A methionine on a helix, flanked by acidic side chains, is the landmark of this site on a DUF29 family protein from Cyanobacteriota. The binder was a 113-residue nanobody, numbered here sequentially along its chain. All structures and binding effects below came from computer prediction, and none was measured in a laboratory.

Target: MTQELVDLRRSIVEGRYTDALAIVDELEGMSRQAILRNIQAFVRILLIHLIKNQLEQQLSNSWAASIRNSIVEIKRLNLKDNKTSYYLDLDEWDSTLEDEFESAIRDASVEVLNGSYSEFQISEMVDREQVIMMARKLLRLTYSHTVKELPAIVSESLTQFPGGEDWKAGRKNSK

Starting nanobody: QVQLQESGGGLVQAGGSLRLSCAASGNRVVMLKLGWYRQAPGKEREFVAAIHTSGTAKYADSVKGRFTISRDNAKNTVYLQMNSLKPEDTAVYYCASVVRDYWGQGTQVTVSS

Predicted starting complex, target first:
């Protein structure tokens, strides 16, 4: 039981209804922030793999799965319980994408190009605007497709990404 | 093995056009950002244009609007379309891997007045 729920119960028992309504508002704000933090975590995973895709010019089953699963989980979190509205609308992604980008660069630097470059070098190598554009392309799919449809639709979209035709055909690229 | 092979240089009259090509090979980092530099007699080598594997291009101020850089990732080839050429564009043009600082042998462009 969170302290807020304890205080809510006490305020109702003591007849302090203005205080009770303020606590309800606080709990709603906390729930929204928890959802937004989870969305941000999946956005980071998405960006990590789009950075790897751009710099390596290839896809793997593992990278495709990470991108696909991130998009699906973002939709699950972003679609409100009413099934008709979202916490973040299509035009509201830029700040989230920008905020997570530097962390995604740092995490991608561990593995991309055999870990041979510092995060500062990777940051200079990446075409940031193109990665963000590709992320928005995939996020747009969440507003026009159901959770059940998304895995196949994202996989189809990924065939048009760098190395996507080779990935579709099962061809392996030299790193 | 990194290889950068320029072609398409030559003699052209002022106001004319030339298209330079660079056939490139190397690992993905070599290929990540390819570009053109030029060096006129008695001058330092200067940046002309570069293009990222994503397609994003950048240009020196002196060539903006006249030169266009492009690339064909399938052929590992970069092109420099040079229009409205001026005598001051006369130089040896070098293809370069910007990230790895590799250079081709150069191709001469001469613009007559």
């Amino acid at each position: 039981m969170t302290q807020e729920l304890v205080d809510l119960r006490r305020s109702i028992v003591e007849g302090r209804y203005t205080d009770a309504l303020a606590i309800v508002d606080e709990l709603e704000g906390m729930s929204r922030q928890a959802i937004l933090r989870n969305i941000q975590a999946f956005v980071r995973i998405l960006l990590i793999h789009l950075i790897k895709n751009q710099l390596e010019q290839q896809l793997s089953n593992s990278w495709a799965a990470s991108i696909r699963n991130s998009i699906v989980e973002i939709k699950r979190l972003n679609l409100k319980d009413n099934k008709t509205s979202y916490y973040l609308d299509l035009d509201e992604w830029d700040s989230t994408l920008e905020d997570e980008f530097e962390s995604a660069i740092r995490d991608a630097s561990v593995e991309v190009l055999n870990g041979s470059y510092s995060e500062f070098q990777i940051s200079e190598m990446v075409d940031r605007e193109q990665v963000i554009m590709m992320a928005r392309k995939l996020l747009r799919l969440t507003y026009s497709h159901t959770v059940k449809e998304l895995p196949a639709i994202v996989s189809e979209s990924l065939t048009q990404f760098p190395g996507g035709e080779d990935w579709k055909a099962g061809r392996k690229n030299s790193k | 093995q990194v290889q950068l092979q320029e072609s398409g240089g030559g003699l052209v009259q002022a106001g004319g056009s030339l298209r330079l090509s660079c056939a490139a090979s190397g690992n993905r980092v070599v290929m990540l950002k390819l570009g053109w530099y030029r060096q006129a007699p008695g001058k330092e080598r200067e940046f002309v244009a570069a293009i990222h594997t994503s397609g994003t291009a950048k240009y020196a101020d002196s060539v903006k609007g006249r030169f266009t850089i492009s690339r064909d990732n399938a052929k590992n080839t970069v092109y420099l379309q040079m229009n409205s050429l001026k005598p001051e564009d006369t130089a040896v043009y070098y293809c370069a891997s910007v990230v790895r600082d590799y250079w081709g042998q150069g191709t001469q462009v001469t613009v007559s007045s």

At the outset, the binder's CDR3 touched that methionine, the target's Met125. CDR2 hydrogen-bonded to the target's Asp127, while CDR1 reached its Leu55, Glu56, Leu113 and Tyr117. Each candidate was made by editing the template, meaning the best nanobody so far, and was compared with it.

## Candidate 1: L32F/S54R

L32F/S54R was predicted to impair binding. The binder's Leu32 in CDR1 had rested against the target's Leu55 and Met125, and its Ser54 in CDR2 had hydrogen-bonded to Asp127. With both enlarged, no reliable pose emerged, and neither edit could be blamed individually.

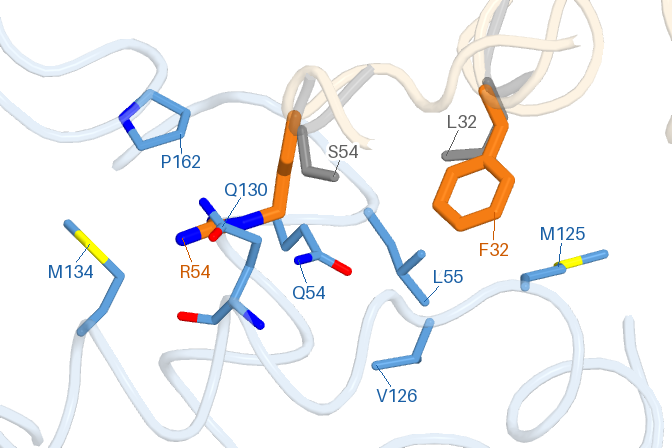
L32F/S54R overlaid on the template's pose near the target's Leu55, Met125 and Gln130, with old side chains gray, new ones orange and target residues blue. These views use one predicted model apiece and draw its polar contacts as dashes; the discussion ignores those that don't recur across predictions.

## Candidate 2: S54L

S54L gave a predicted loss, and the binder's placement became uncertain. Leucine cannot make serine's hydrogen bond to the target's Asp127, and its greasy bulk probably suited the polar neighbor Gln130 poorly too.

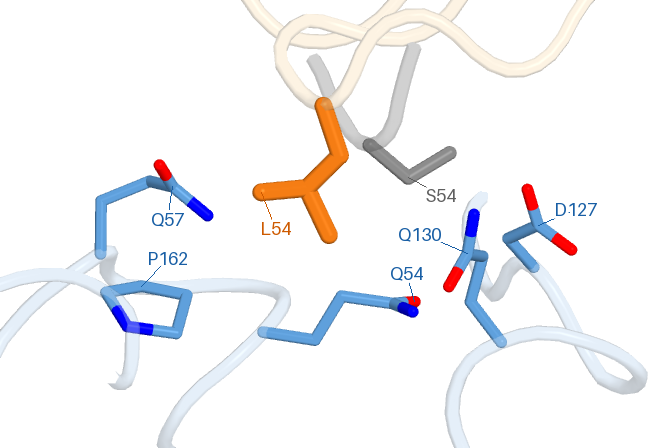
S54L near the target's Asp127 and Gln130.

## Candidate 3: T56W

T56W, in CDR2, was predicted to be deleterious. The binder's Thr56 had also hydrogen-bonded to the target's Asp127. Trading its hydroxyl for a large ring system may have removed an anchor, though no dependable pose showed how.

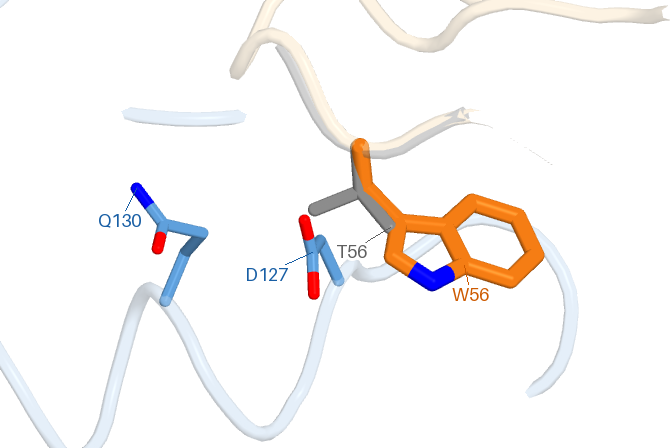
T56W overlaid on the template's pose beside the target's Asp127 and Gln130.

## Candidate 4: R28L/T56L

A predicted loss followed R28L/T56L. The binder's Arg28 in CDR1 had hydrogen-bonded to the backbone of the target's Glu56 and Ser174, and Thr56 to Asp127. Leucine side chains can do neither job, and the pose was unresolved. The starting nanobody remained the template.

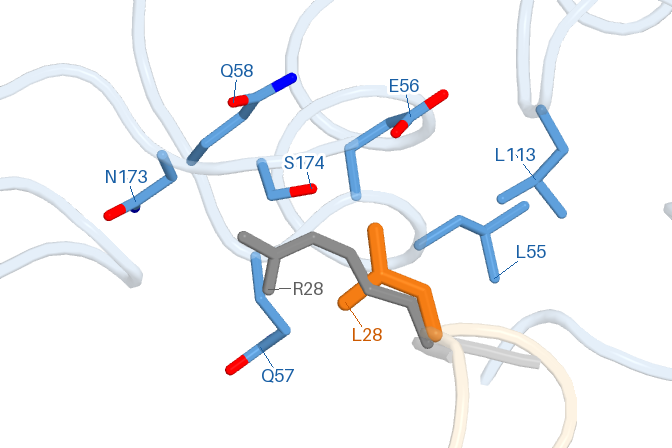
R28L overlaid on the template's pose near the target's Glu56 and Ser174.

## Candidate 5: V99L

V99L, in CDR3, produced a large predicted gain. Valine had touched only the target's Met125, whereas leucine also reached Tyr117 and Gln121. The binder's Val98 settled against Glu124 and Met125, and Thr56 against Asp127, although Leu32 left Met125. The longer hydrophobic side chain seemed to fill this patch better, and V99L joined the template.

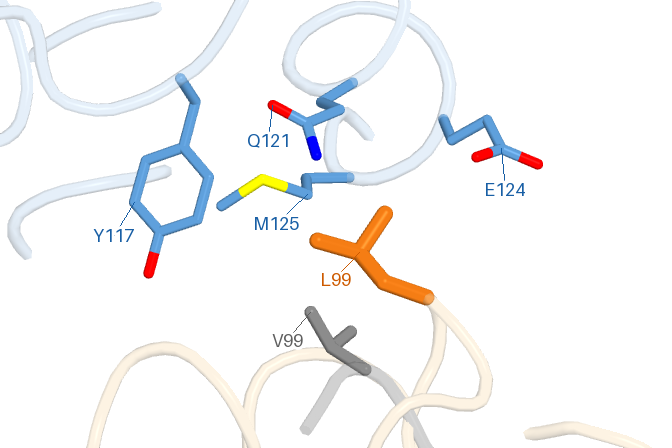
V99L among the target's Tyr117, Gln121, Glu124 and Met125.

## Candidate 6: D101E

D101E was predicted to be neutral. Neither acid at this CDR3 position made lasting contact with the target. Elsewhere, the binder's Arg28 gained a hydrogen bond to the backbone of the target's Lys175, without evident benefit. The edit was not kept.

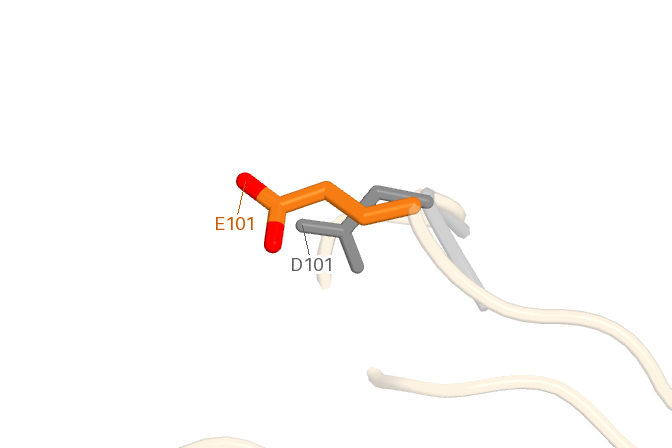
D101E, with no target residue close enough to draw.

## Candidate 7: R100N

R100N was predicted to impair binding. In the template, CDR3's Arg100 formed a salt bridge with the target's Glu124. The shorter, uncharged asparagine made no steady contact, which plausibly explained the setback.

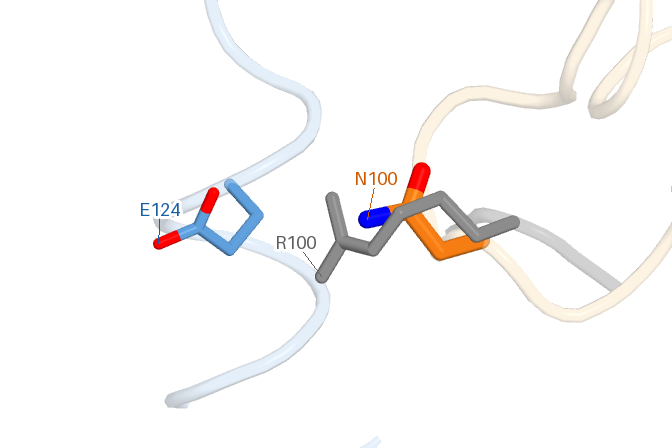
R100N beside the target's Glu124.

## Candidate 8: V98I

For V98I, the result was a predicted loss. Isoleucine kept valine's contact with the target's Met125 but lost Glu124, and the binder's Leu99 came away from Met125. One extra carbon apparently disturbed the fit of CDR3, so valine stayed.

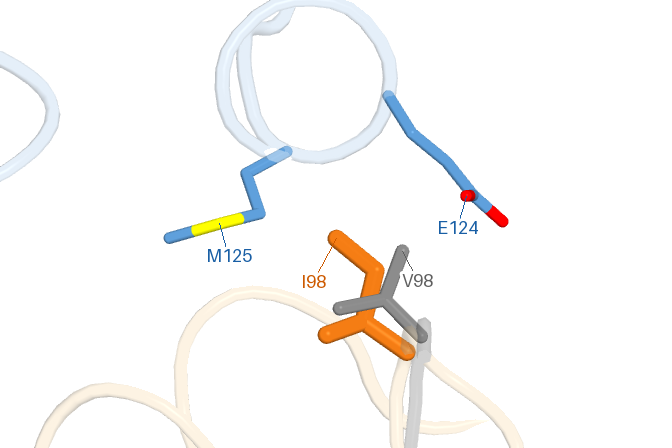
V98I next to the target's Glu124 and Met125.

## Candidate 9: T56V

T56V was predicted to be strongly deleterious, leaving no trustworthy pose. Valine has nearly the shape of threonine, with a methyl in place of the hydroxyl. That pointed to the hydrogen bond with the target's Asp127, rather than size alone, as the requirement here.

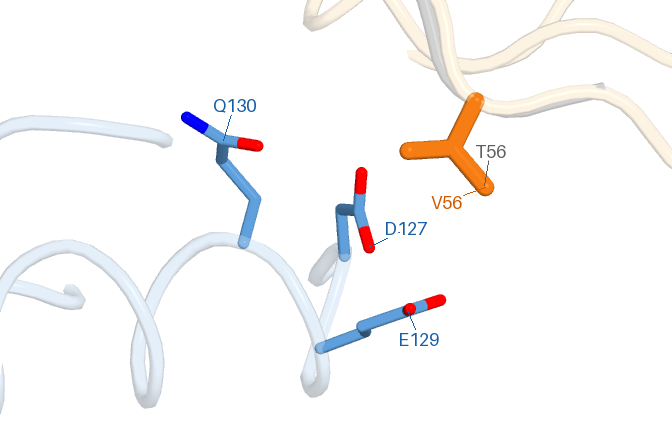
T56V overlaid on the template's pose near the target's Asp127, Glu129 and Gln130.

## Candidate 10: R28L/L32F

R28L/L32F brought a large predicted loss. The binder's Arg28 had formed a salt bridge with the target's Glu56 and hydrogen bonds to the backbone there and at Leu55, while Leu32 leaned on Leu55. Lost polar bonds, crowding by phenylalanine, or both might explain why no convincing pose remained.

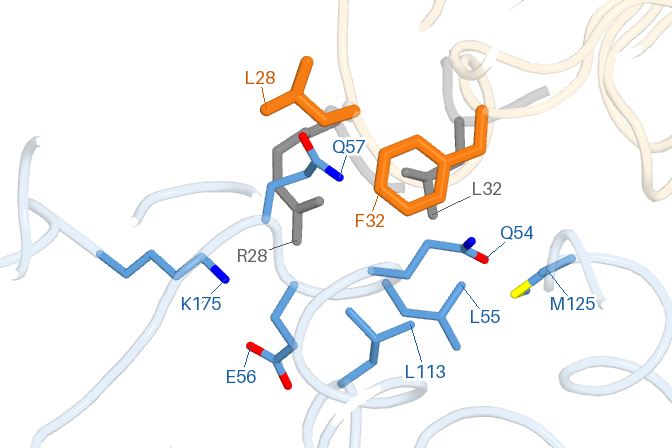
R28L/L32F near the target's Leu55, Glu56 and Met125.

## Candidate 11: H52W/R100N

H52W/R100N was predicted to improve binding. In CDR2, tryptophan preserved histidine's hydrogen bond to the backbone of the target's Met125 and its contact with Asp127, while exchanging Gln54 for Val126. The binder's Asn100 again lacked the salt bridge to Glu124, and Val98 also lost touch with that glutamate.

Since R100N alone had been a predicted loss on the same template, the tryptophan probably supplied the gain, offering a broader ring that could still donate a hydrogen bond. Both edits were carried forward.

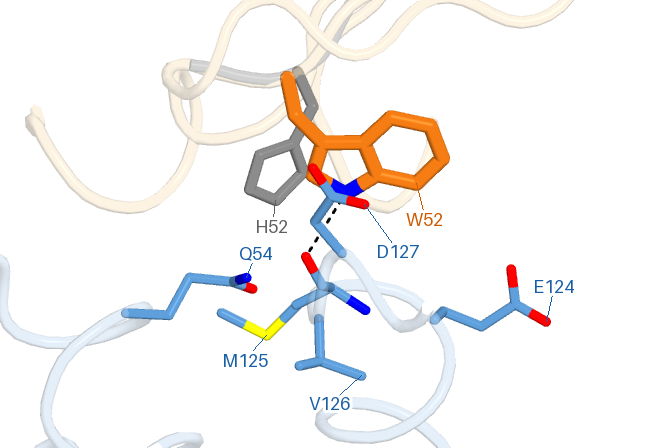
H52W against the target's Met125, Val126 and Asp127.

## Candidate 12: W52V

W52V was predicted to impair binding severely, and the pose became unreliable. Valine has neither a side-chain donor for the backbone of the target's Met125 nor a broad face to cover Val126 and Asp127. Hydrophobicity alone seemed insufficient.

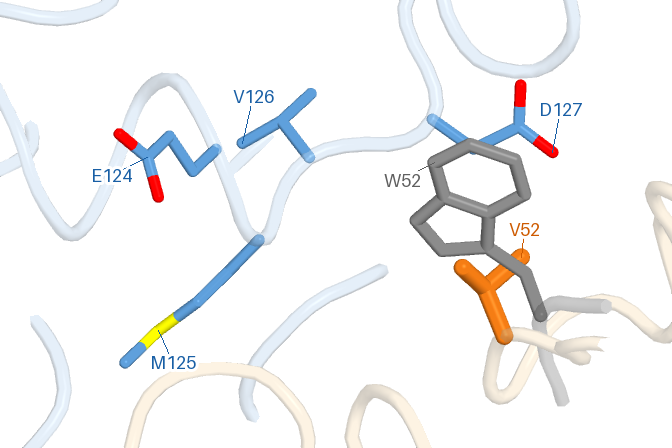
W52V near the target's Met125, Val126 and Asp127.

## Candidate 13: L32F/W52R

With L32F/W52R came a large predicted loss and no well-defined pose. The pair replaced the binder's leucine against the target's Leu55 and its tryptophan along Met125 to Asp127. Arginine can donate hydrogen bonds but may not mimic the rigid ring, although L32F could also have been responsible.

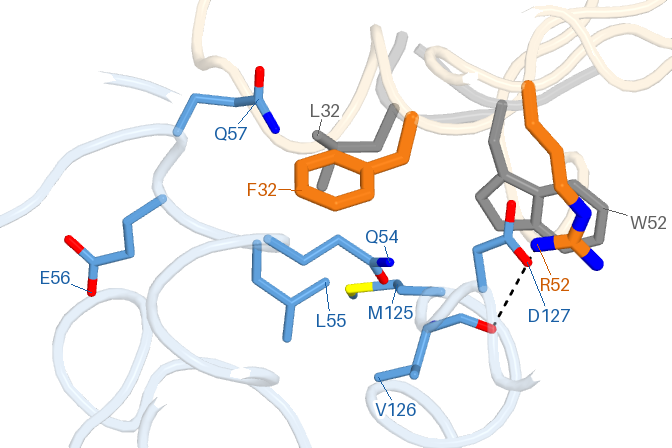
L32F/W52R near the target's Leu55, Met125, Val126 and Asp127.

## Candidate 14: V30G/D101E

V30G/D101E was predicted to be beneficial. Neither position touched the target steadily before or after, so contacts did not explain the result. D101E had looked neutral on an earlier template, hinting that glycine helped CDR1 adjust, but V30G was never tried alone. The pair entered the template.

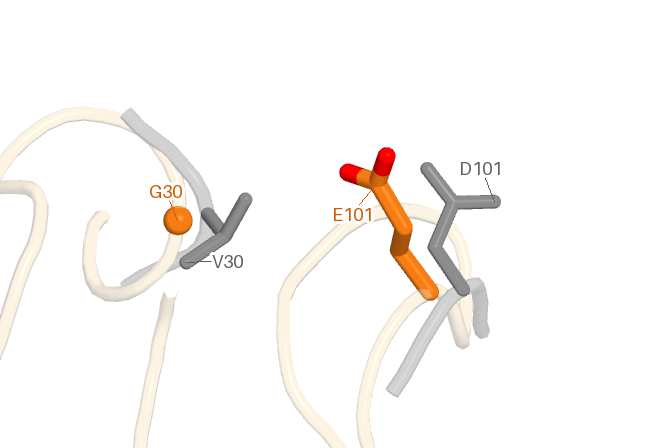
V30G/D101E, with no target residue near enough to show.

## Candidate 15: K33R/L99Q

K33R/L99Q was predicted to be highly deleterious. At binder position 33 in CDR1, arginine only grazed the target's Glu124, as lysine had. Gln99 retained the target's Gln121 but gave up leucine's contacts with Tyr117, Glu124 and Met125.

The binder's Val29 picked up Met125, but Arg28 stopped resting on Glu56 and Leu32 left Leu55. A polar amide on a largely hydrophobic patch was the likelier cause, though the edits were not separated.

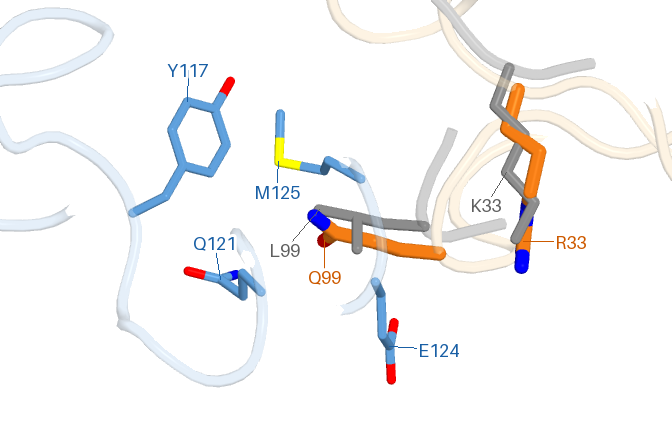
K33R/L99Q around the target's Tyr117, Gln121, Glu124 and Met125.

## Candidate 16: R28I/L99G

R28I/L99G led to a large predicted loss. Isoleucine lost arginine's hydrogen bond to the backbone of the target's Leu55 and its contact with Glu56, while glycine vacated the patch around Tyr117 and Met125. The binder's Lys33 gained a salt bridge and a backbone hydrogen bond with the target's Glu124, apparently too little to compensate.

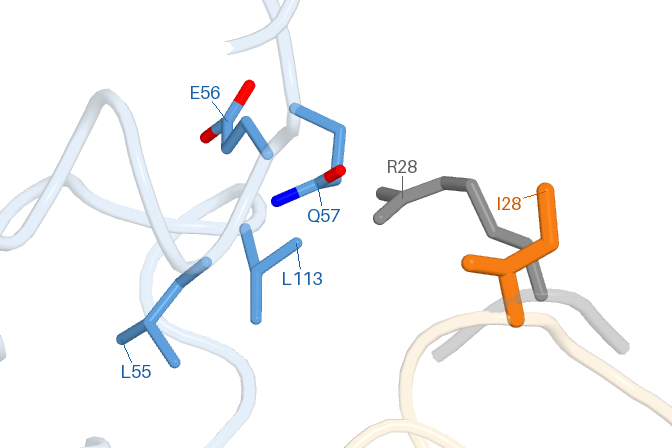
R28I near the target's Leu55 and Glu56.

## What the predictions favor

The best design was candidate 14, carrying V30G/H52W/V99L/R100N/D101E. It had a confidently modelled interface and a large predicted gain over the starting nanobody.

Final nanobody: QVQLQESGGGLVQAGGSLRLSCAASGNRVGMLKLGWYRQAPGKEREFVAAIWTSGTAKYADSVKGRFTISRDNAKNTVYLQMNSLKPEDTAVYYCASVLNEYWGQGTQVTVSS

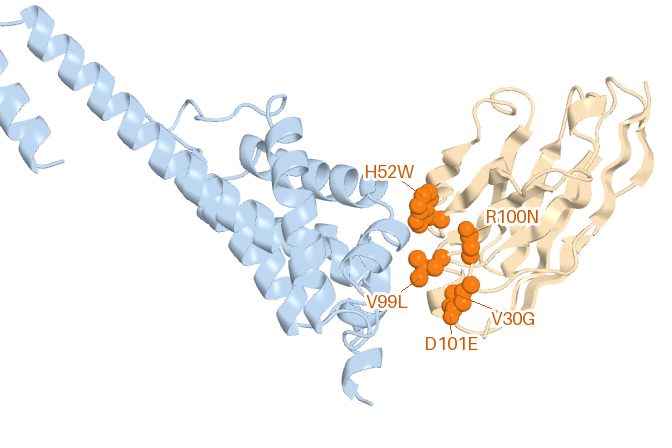
The final complex, with the target pale blue, the binder pale orange and side chains that differ from the start as orange spheres.

The predictions favor a snug hydrophobic fit around the target's Met125, with leucine at binder position 99 reaching Tyr117 and valine at 98 beside it. In CDR2, they favor tryptophan at 52, bonded to the Met125 backbone and covering Val126, and small hydroxyl side chains at 54 and 56 for Asp127.

In CDR1, the binder's Arg28 met the target's Leu55 and Glu56, Val29 covered Leu113 and Tyr117, and Leu32 rested on Leu55. Support for these is weaker, since 28 and 32 were only edited in pairs and 29 never was. Asn100 was probably a passenger, as arginine there was predicted to be better in the only direct comparison.

The changes to avoid, by these predictions, are removing the hydroxyls that face Asp127, shrinking position 52 and enlarging 98. Paired edits also argue against a polar or absent side chain at 99, a hydrophobic one at 28, and phenylalanine at 32.